The target is an RpiB/LacA/LacB family sugar-phosphate isomerase.

Target sequence: MIYLASDHAGFNLKEIAKQFLDFLEVNYTDLGTDGDEPVDYPDYAKKLVKKMNPKKDKGILFCGTGGGMCVMANRYKGIRAIVGNNEHEVILGRAHNDVNVLCLGGRLTGEKDAKKMIKIFLDTQFLGDNKYKRRIKKLDLK

Starting minibinder: SEEEKEDAEETLKSLLKMMGETKESKDISDDTLKFIAKFLGQQILQDLKEHGVDPKLTKEAENFLKEYQ

In silico complex, binder last:
């Protein structure tokens, strides 16, 4: 399952992403926010990661820069979030690090680049090498 | 080192498996697959050459990746 959430600064980019996912015929669940009224981004990052099964689901978080959403999401066990700045970073995040949450900045990322990164995020598989699996296990150690 | 050679070989096998499974998927566009293959494939080939992996294996990888150019 694909989950989406945003704060007010990321709301418009989230709505564009929903239209793109509709075009791709990809099912998703939008967890809010629903407009441009100011909200606190950590609440929406928390809402999304709590809904996710980190082993099966993917999440996309939208705020002003993507950074705050990423910081908050990564506080949860099993969540591996990155800020998407370009397609290559998203490919490597997926392929090497089994990234399951993509964070996008509505103030930094145009529609075309966001759609490319989302498509790459959905389509790139984790390589699954023993070295990458070993490294990922260390992320979840207490 | 032998460890670096094994890592490079394992990574190549994983990419080839990923590319094969992706090619069979109806949900992934050819353009997206080509972009992923080009980017990851070039990095993996460079690693194979730098670590002195079997030239036959490197050649097979080069031939496979040409399909995605």
């Amino acid at each position: 399952m694909i989950y989406l959430a945003s704060d007010h600064a990321g709301f418009n980019l989230k709505e564009i992403a929903k239209q793109f996912l509709d075009f791709l015929e990809v099912n998703y669940t939008d967890l809010g926010t629903d407009g441009d009224e100011p909200v606190d981004y950590p609440d929406y990052a928390k809402k999304l990661v709590k809904k996710m099964n980190p082993k099966k689901d993917k999440g996309i978080l939208f705020c002003g820069t993507g950074g705050g959403m990423c910081v908050m999401a990564n506080r949860y066990k099993g969540i591996r979030a990155i800020v998407g700045n370009n397609e290559h970073e998203v490919i490597l995040g997926r392929a090497h690090n089994d990234v399951n949450v993509l964070c996008l900045g509505g103030r930094l990322t145009g529609e075309k680049d966001a759609k490319k990164m989302i498509k790459i995020f959905l389509d790139t598989q984790f390589l699954g090498d023993n070295k990458y699996k070993r490294r990922i296990k260390k992320l979840d150690l207490k | 080192s032998e460890e670096e050679k094994e890592d490079a070989e394992e990574t190549l096998k994983s990419l080839l498996k990923m590319m094969g499974e992706t090619k069979e998927s109806k949900d992934i566009s050819d353009d997206t697959l080509k972009f992923i293959a080009k980017f990851l494939g070039q990095q993996i080939l460079q690693d194979l050459k730098e670590h002195g992996v079997d030239p036959k294996l490197t050649k097979e990888a080069e031939n496979f990746l040409k399909e995605y150019q």

All structures here are computed, and every outcome comes from comparing predicted interfaces rather than from measurement.

## Step 1

Does tryptophan in place of the binder's Ile36 cost us any binding? No, predicted binding holds. On the second helix, isoleucine rests against target Asp123 and Thr124. The larger ring keeps both, reaches Ile91 and hydrogen-bonds to Thr124, without net benefit. The starting design remains the running best.

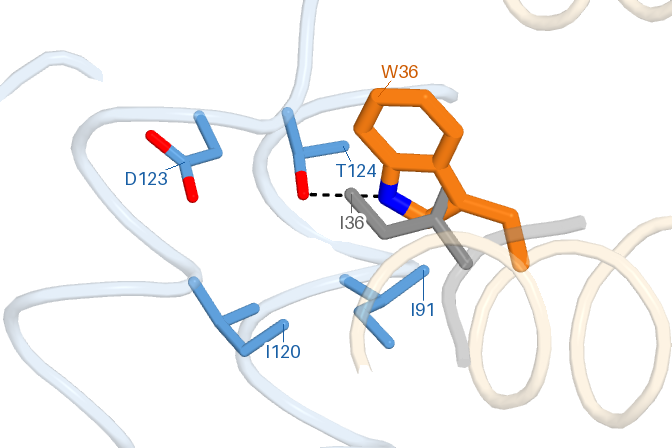
Tryptophan (orange) in place of Ile36 (gray), with target Ile91, Ile120, Asp123 and Thr124 in blue. Each close-up shows one of several predicted models, with close polar atoms joined by dashes; the text goes by what most predictions agree on, which may be fewer bonds.

## Step 2

Does the binder bind better with glutamate in place of Asp30 and leucine in place of Phe35? Yes, it is predicted to, and both second-helix mutations are kept. Phenylalanine touches target Glu87, His88, Ile91 and Ile120; leucine retains only Ile120. Position 30 has no lasting contact either way. A smaller side chain may suit position 35, but neither mutation is tested alone.

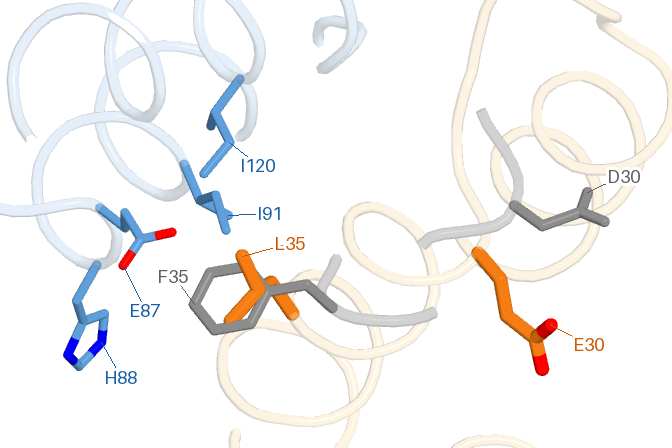
Leucine in place of Phe35 and glutamate in place of Asp30, with target Glu87, His88, Ile91 and Ile120.

## Step 3

With isoleucine in place of Leu15, histidine in place of Thr32 and isoleucine in place of Leu40, is the binder poorer than the running best? Yes, far poorer in prediction, and the mutations are dropped. The variant cannot be placed reliably. Beforehand, Leu15 grazes target Leu127, Thr32 hydrogen-bonds to target Asp123, and Leu40 nestles against target Ile91, Leu92, Ala95 and His96. Altered branching or histidine's bulk could spoil these fits.

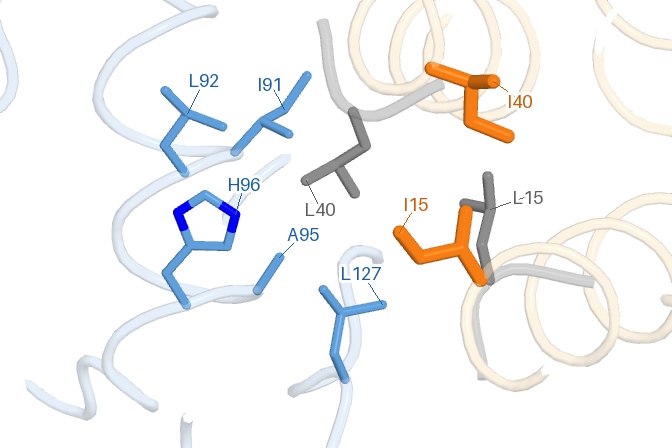
Isoleucine in place of Leu40 and Leu15, overlaid on the earlier pose, with target Ile91, Ala95 and Leu127.

## Step 4

With serine in place of Met18, histidine in place of Phe39 and threonine in place of Gln43, does the binder still hold on as well? No, its predicted hold is far weaker, so the running best stands. The new pose is uncertain. Polar replacements may weaken Met18's packing with target Gln125 and Leu127, and Phe39's with target His88 and Ile91. Threonine may also be too short for Gln43's hydrogen bond to target His96.

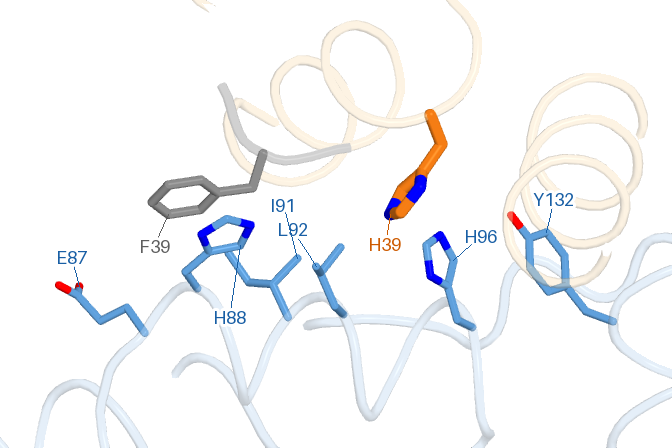
Histidine in place of Phe39, overlaid on the earlier pose, with target His88, Ile91 and Leu92.

## Step 5

Would a binder with leucine in place of Glu10, phenylalanine in place of Leu35 and leucine in place of Phe39 be preferred? No, the running best is expected to bind far better. No dependable arrangement emerges. Leucine's side chain cannot reproduce Glu10's hydrogen bond to the backbone of target Asn130, though disturbed packing at target Ile120 (position 35) or His88 and Ile91 (position 39) could also matter.

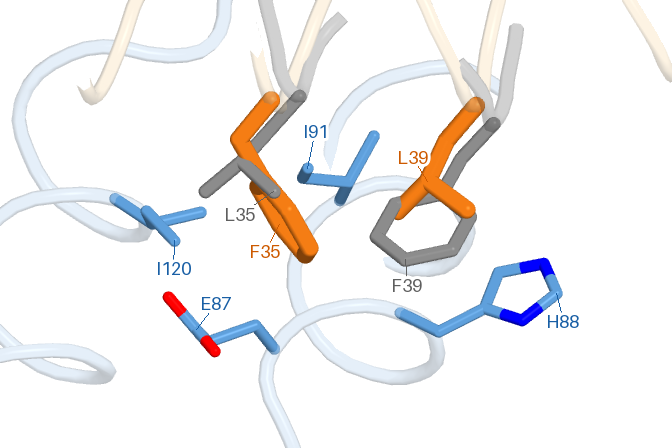
Leucine in place of Phe39 and phenylalanine in place of Leu35, overlaid on the earlier pose, with target His88, Ile91 and Ile120.

## Step 6

Do leucine in place of Glu10 and valine in place of Met18 cost the binder anything? Yes, much predicted binding is lost, and neither is kept. The original first-helix residues grip a target loop, glutamate at Asp129 and Asn130, methionine at Gln125 and Leu127. The variant's placement is unclear, but losing a hydrogen bond and methionine's reach plausibly loosens both ends.

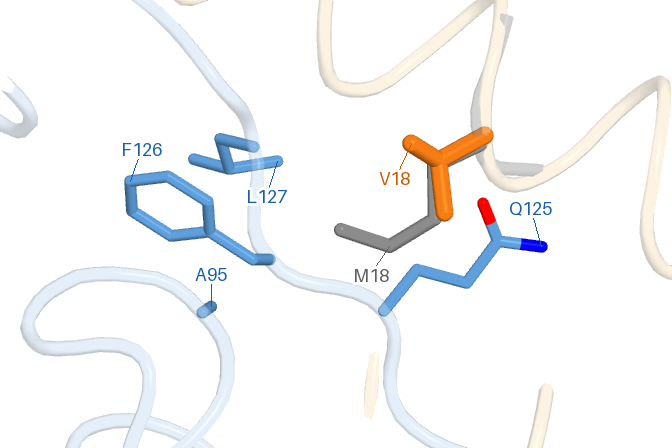
Valine in place of Met18, with target Gln125, Phe126 and Leu127.

## Step 7

Does the binder bind better with methionine in place of Thr11, leucine in place of Ser14 and phenylalanine in place of Ile36? No, it is predicted to be far worse and is discarded. In the running best, Thr11 hydrogen-bonds to target Asp129, Ser14 lies against target Leu127, and Ile36 brushes target Ile91. Three larger side chains may crowd the interface, though there is no trustworthy pose to confirm this.

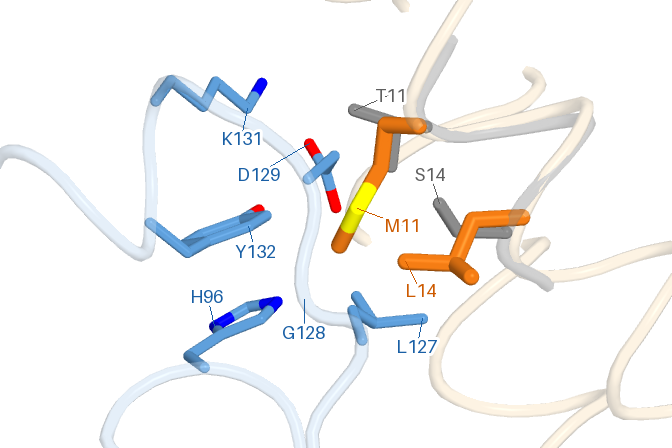
Methionine in place of Thr11 and leucine in place of Ser14, overlaid on the earlier pose, with target Leu127, Asp129 and Lys131.

## Step 8

Is the binder with valine in place of Phe39 poorer than the running best? No, it is a better predicted binder and takes over. Valine keeps target His88 and Ile91 and adds Leu92. Binder Leu35 moves from target Ile120 to Glu87 and Ile91, and binder Asp7 gains a salt bridge to target Arg134. A compact hydrophobic side chain probably lets the helix seat better.

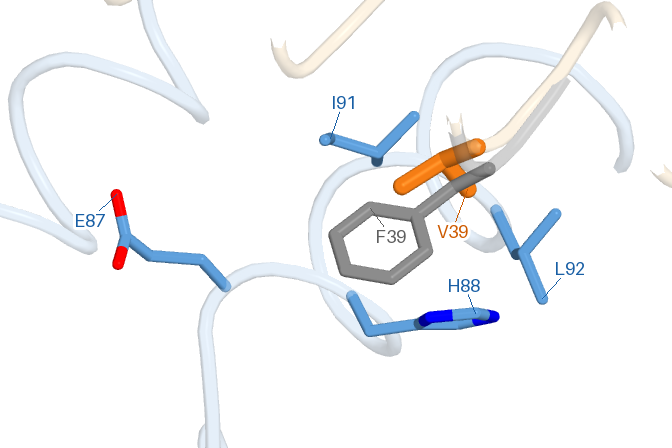
Valine in place of Phe39, with target Glu87, His88, Ile91 and Leu92.

## Step 9

With valine in place of Ile28, serine in place of Thr32 and glutamate in place of Gln43, does the binder hold on as well as before? Yes, and far better in prediction; all three carry forward. Val28, in the connecting loop, and Ser32 preserve contact with target Asp123, and serine adds a hydrogen bond. Where glutamine skims target Leu92 and His96, glutamate hydrogen-bonds to His96. Binder Asp47 also gains a salt bridge to target Lys131. These polar links may share the credit.

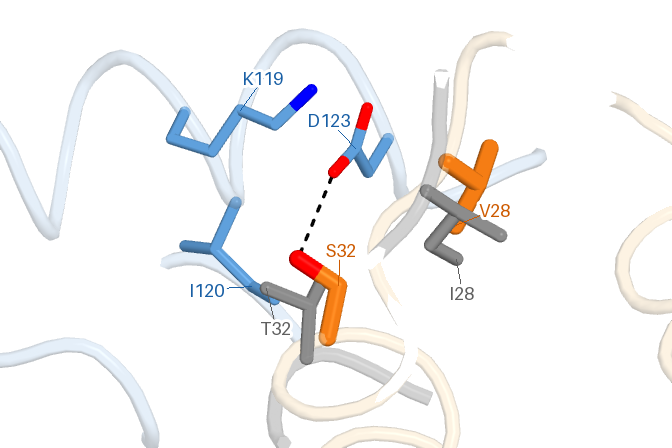
Serine in place of Thr32 and valine in place of Ile28, with target Lys119, Ile120 and Asp123.

## Step 10

How does binding shift, if at all, with glycine in place of the binder's Ser1 and alanine in place of Ser14? Predicted binding hardly shifts, and neither is adopted. Position 1 makes no regular contact, and alanine meets target Leu127 and Asp129 as serine does, suggesting the hydroxyl is dispensable. Binder Glu10 loses its bond to the target's Asn130 backbone without evident cost.

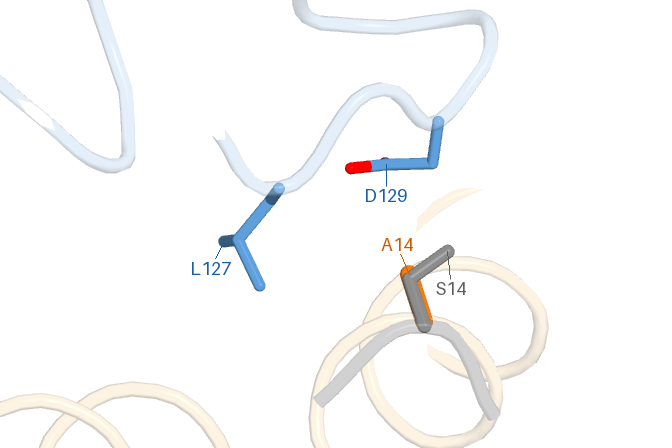
Alanine in place of Ser14, with target Leu127 and Asp129.

## Step 11

Do lysine in place of Val28, histidine in place of Ser29 and lysine in place of Ser32 cost the binder anything? Yes, predicted binding falls sharply, so the running best stays. All three original residues border target Asp123, Ser29 only faintly. Lysine might seem a good partner for aspartate, yet no reliable pose results. Crowding, loss of Ser32's hydrogen bond or repulsion from target Lys119 could be responsible.

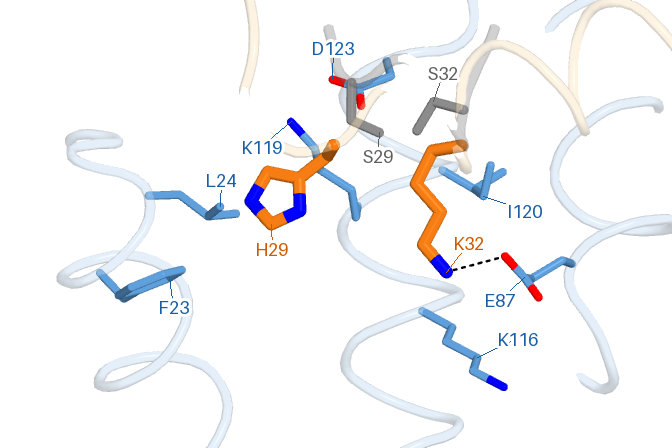
Lysine in place of Ser32 and histidine in place of Ser29, with target Lys116, Lys119 and Asp123.

## Step 12

Does the binder bind better with lysine in place of Glu3 and serine in place of Thr11? No, the prediction is about the same, and neither is kept. Serine retains the hydrogen bond to target Asp129 and adds one to Lys131. However, lysine brings a like charge near target Arg134, which glutamate only grazes, and binder Asp47 loses its salt bridge. These effects may cancel.

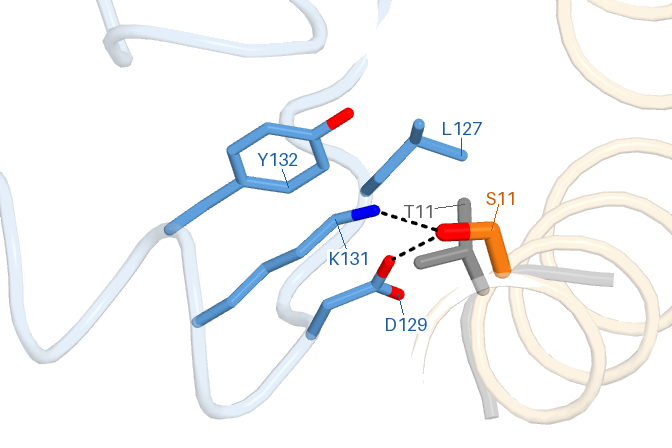
Serine in place of Thr11, with target Asp129 and Lys131.

## Step 13

With tyrosine in place of Glu3, aspartate in place of Glu21 and lysine in place of Glu43, is the binder poorer than the running best? Yes, it is modelled as poorer and set aside. Tyrosine gains a hydrogen bond to target Arg134, while position 21 stays marginal at target Gln125. Losing Glu43's bond to target His96 and Asp47's bridge to target Lys131 may outweigh that gain.

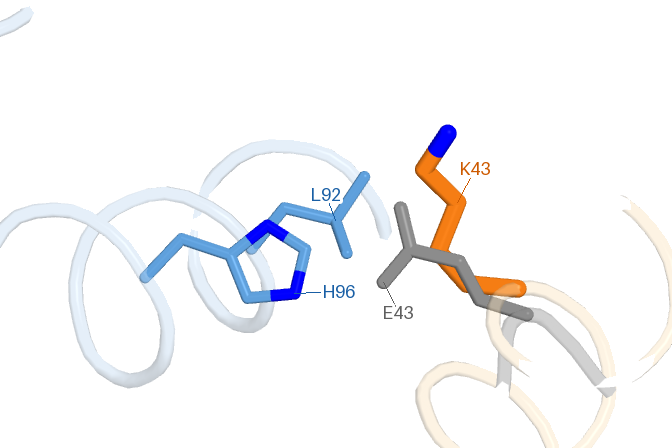
Lysine in place of Glu43, with target Leu92 and His96.

## Step 14

With serine in place of Met18, lysine in place of Ser32 and glutamine in place of Ile36, does the binder still hold on as well? No, its computed hold is far weaker, and none is retained. The pose is unresolved. Ile36 ordinarily sits among target Ile91, Ile120, Asp123 and Thr124, where a polar amide may fit badly. The other two mutations also appear in earlier large losses, so blame cannot be assigned.

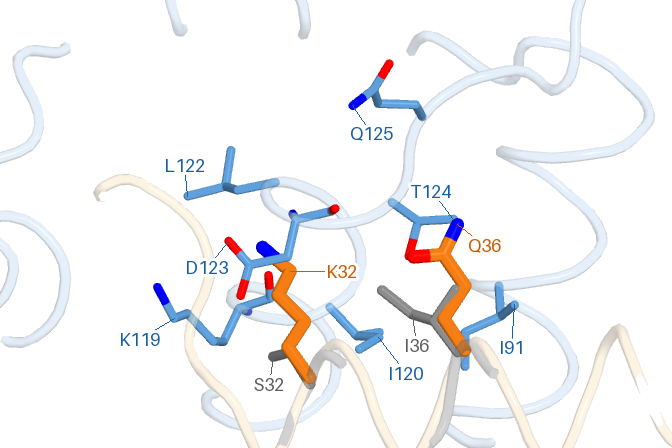
Glutamine in place of Ile36 and lysine in place of Ser32, overlaid on the earlier pose, with target Ile91, Ile120 and Asp123.

## Step 15

Would a binder with aspartate in place of Ser25, asparagine in place of Asp27 and valine in place of Ile44 be preferred? Yes, it is predicted to bind better and becomes the running best. The contacts do not explain why. Loop position 27 keeps its backbone hydrogen bond to target Lys119, positions 25 and 44 have no stable target partners, and binder Glu43 loses its bond to target His96.

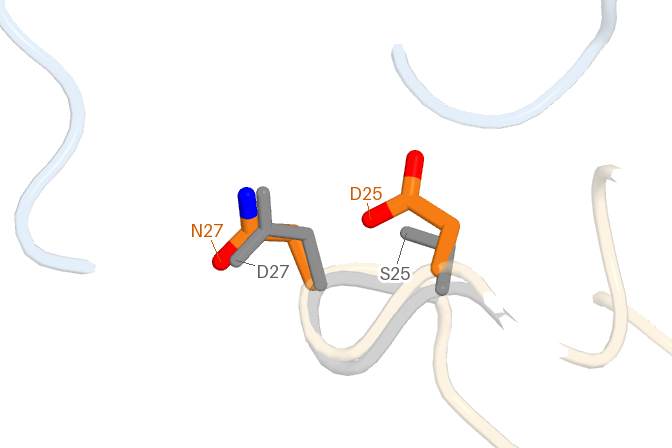
Asparagine in place of Asp27 and aspartate in place of Ser25.

## Step 16

How does binding shift with phenylalanine in place of both Ser29 and Leu35, and serine in place of Asp47? Predicted binding shifts far downward, so the running best stands. Binder Phe29 now lies against target Lys116, Lys119 and Ile120, and Phe35 trades target Glu87 for His88 and Leu92. But the binder moves, and the salt bridges from its Asp7 and Asp47 disappear. The rings may lever it out of position.

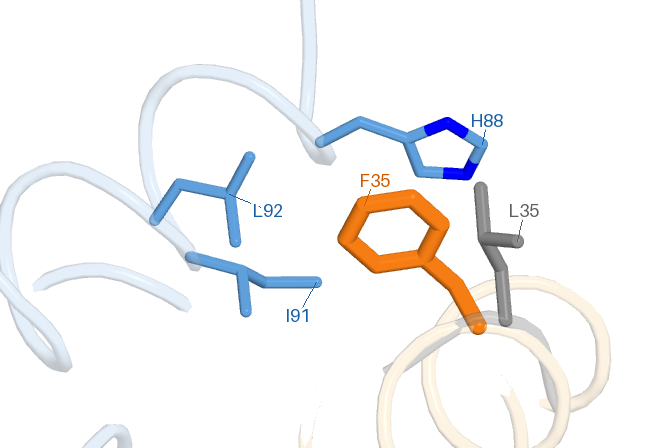
Phenylalanine in place of Leu35, the old binder overlaid on the new pose, with target His88, Ile91 and Leu92.

## Step 17

Do glycine in place of Ser1 and lysine in place of Glu24 cost the binder anything? No, predicted binding holds, and the running best is unchanged. Neither position engages the target consistently before or after, which probably explains why even a charge reversal is tolerated.

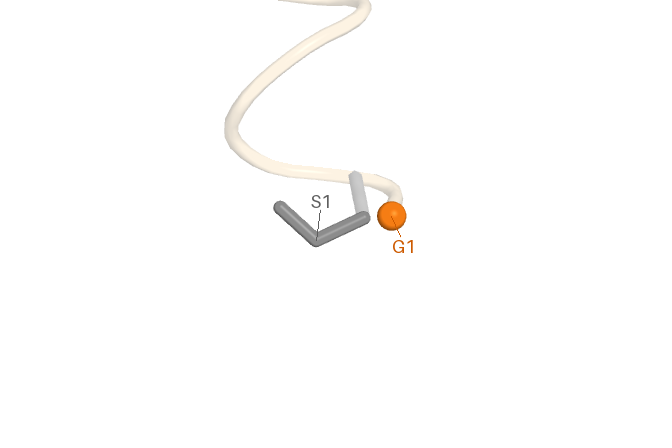
Glycine in place of the binder's Ser1.

## Step 18

Does the binder bind better with histidine in place of Leu12 and asparagine in place of Thr22? No, about the same in prediction, and neither is adopted. Position 12 stays out of the interface, and asparagine preserves threonine's hydrogen bond to target Gln125. Added bonds from binder Ser29's backbone to target Asp123 and from Glu43 to target His96 bring no clear benefit.

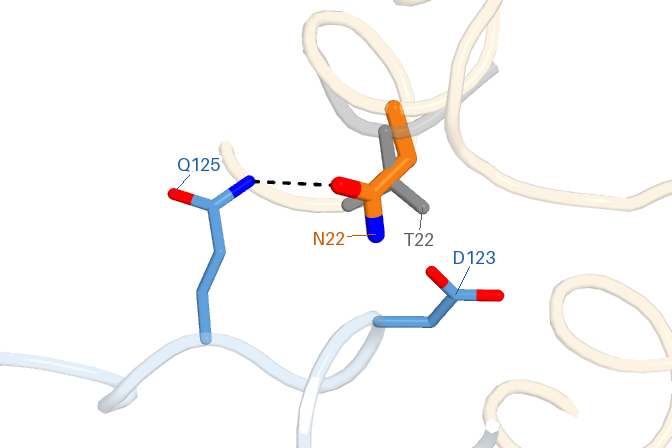
Asparagine in place of Thr22, with target Asp123 and Gln125.

## What the predictions favor

The overall best design combines steps 2, 8, 9 and 15, and is predicted to bind far better than the start, with a confidently modelled interface.

Final sequence: SEEEKEDAEETLKSLLKMMGETKEDKNVSEDSLKLIAKVLGQEVLQDLKEHGVDPKLTKEAENFLKEYQ

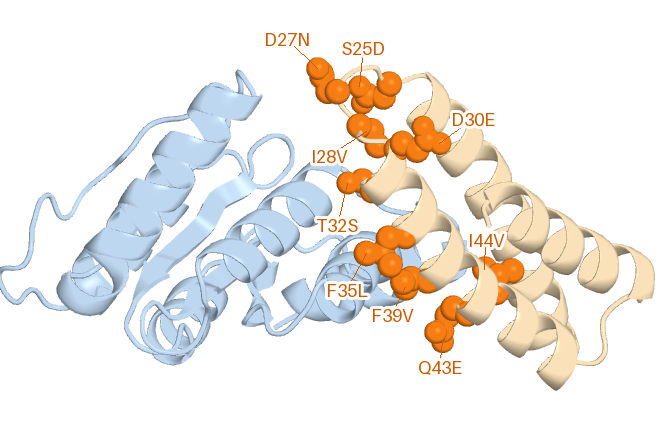
The final complex, with the target pale blue, the binder pale orange and the mutated side chains as orange spheres.

The predictions favor aliphatic side chains on and around target Ile91, supplied by binder Leu35, Ile36, Val39 and Leu40. Valine over phenylalanine at 39 is the only gain isolated to one mutation; tryptophan at 36 is merely tolerated. Beside target Asp123, they favor compact binder residues such as Val28 and the hydrogen-bonding Ser32.

Along target Gln125 to Asn130, the favored binder offers polar side chains at 10, 11 and 22, a small one at 14, and hydrophobic Leu15 and Met18. Its Asp7 and Asp47 pair with target Arg134 and Lys131, although the latter bridge can be lost without net cost.

The warnings come from combined mutations and are less certain. The predictions disfavor bulky or positive binder residues around 28, 29 and 32, lysine at 43, greasy replacements at 10 and 11, shortening Met18, and polar side chains at 36 and 39.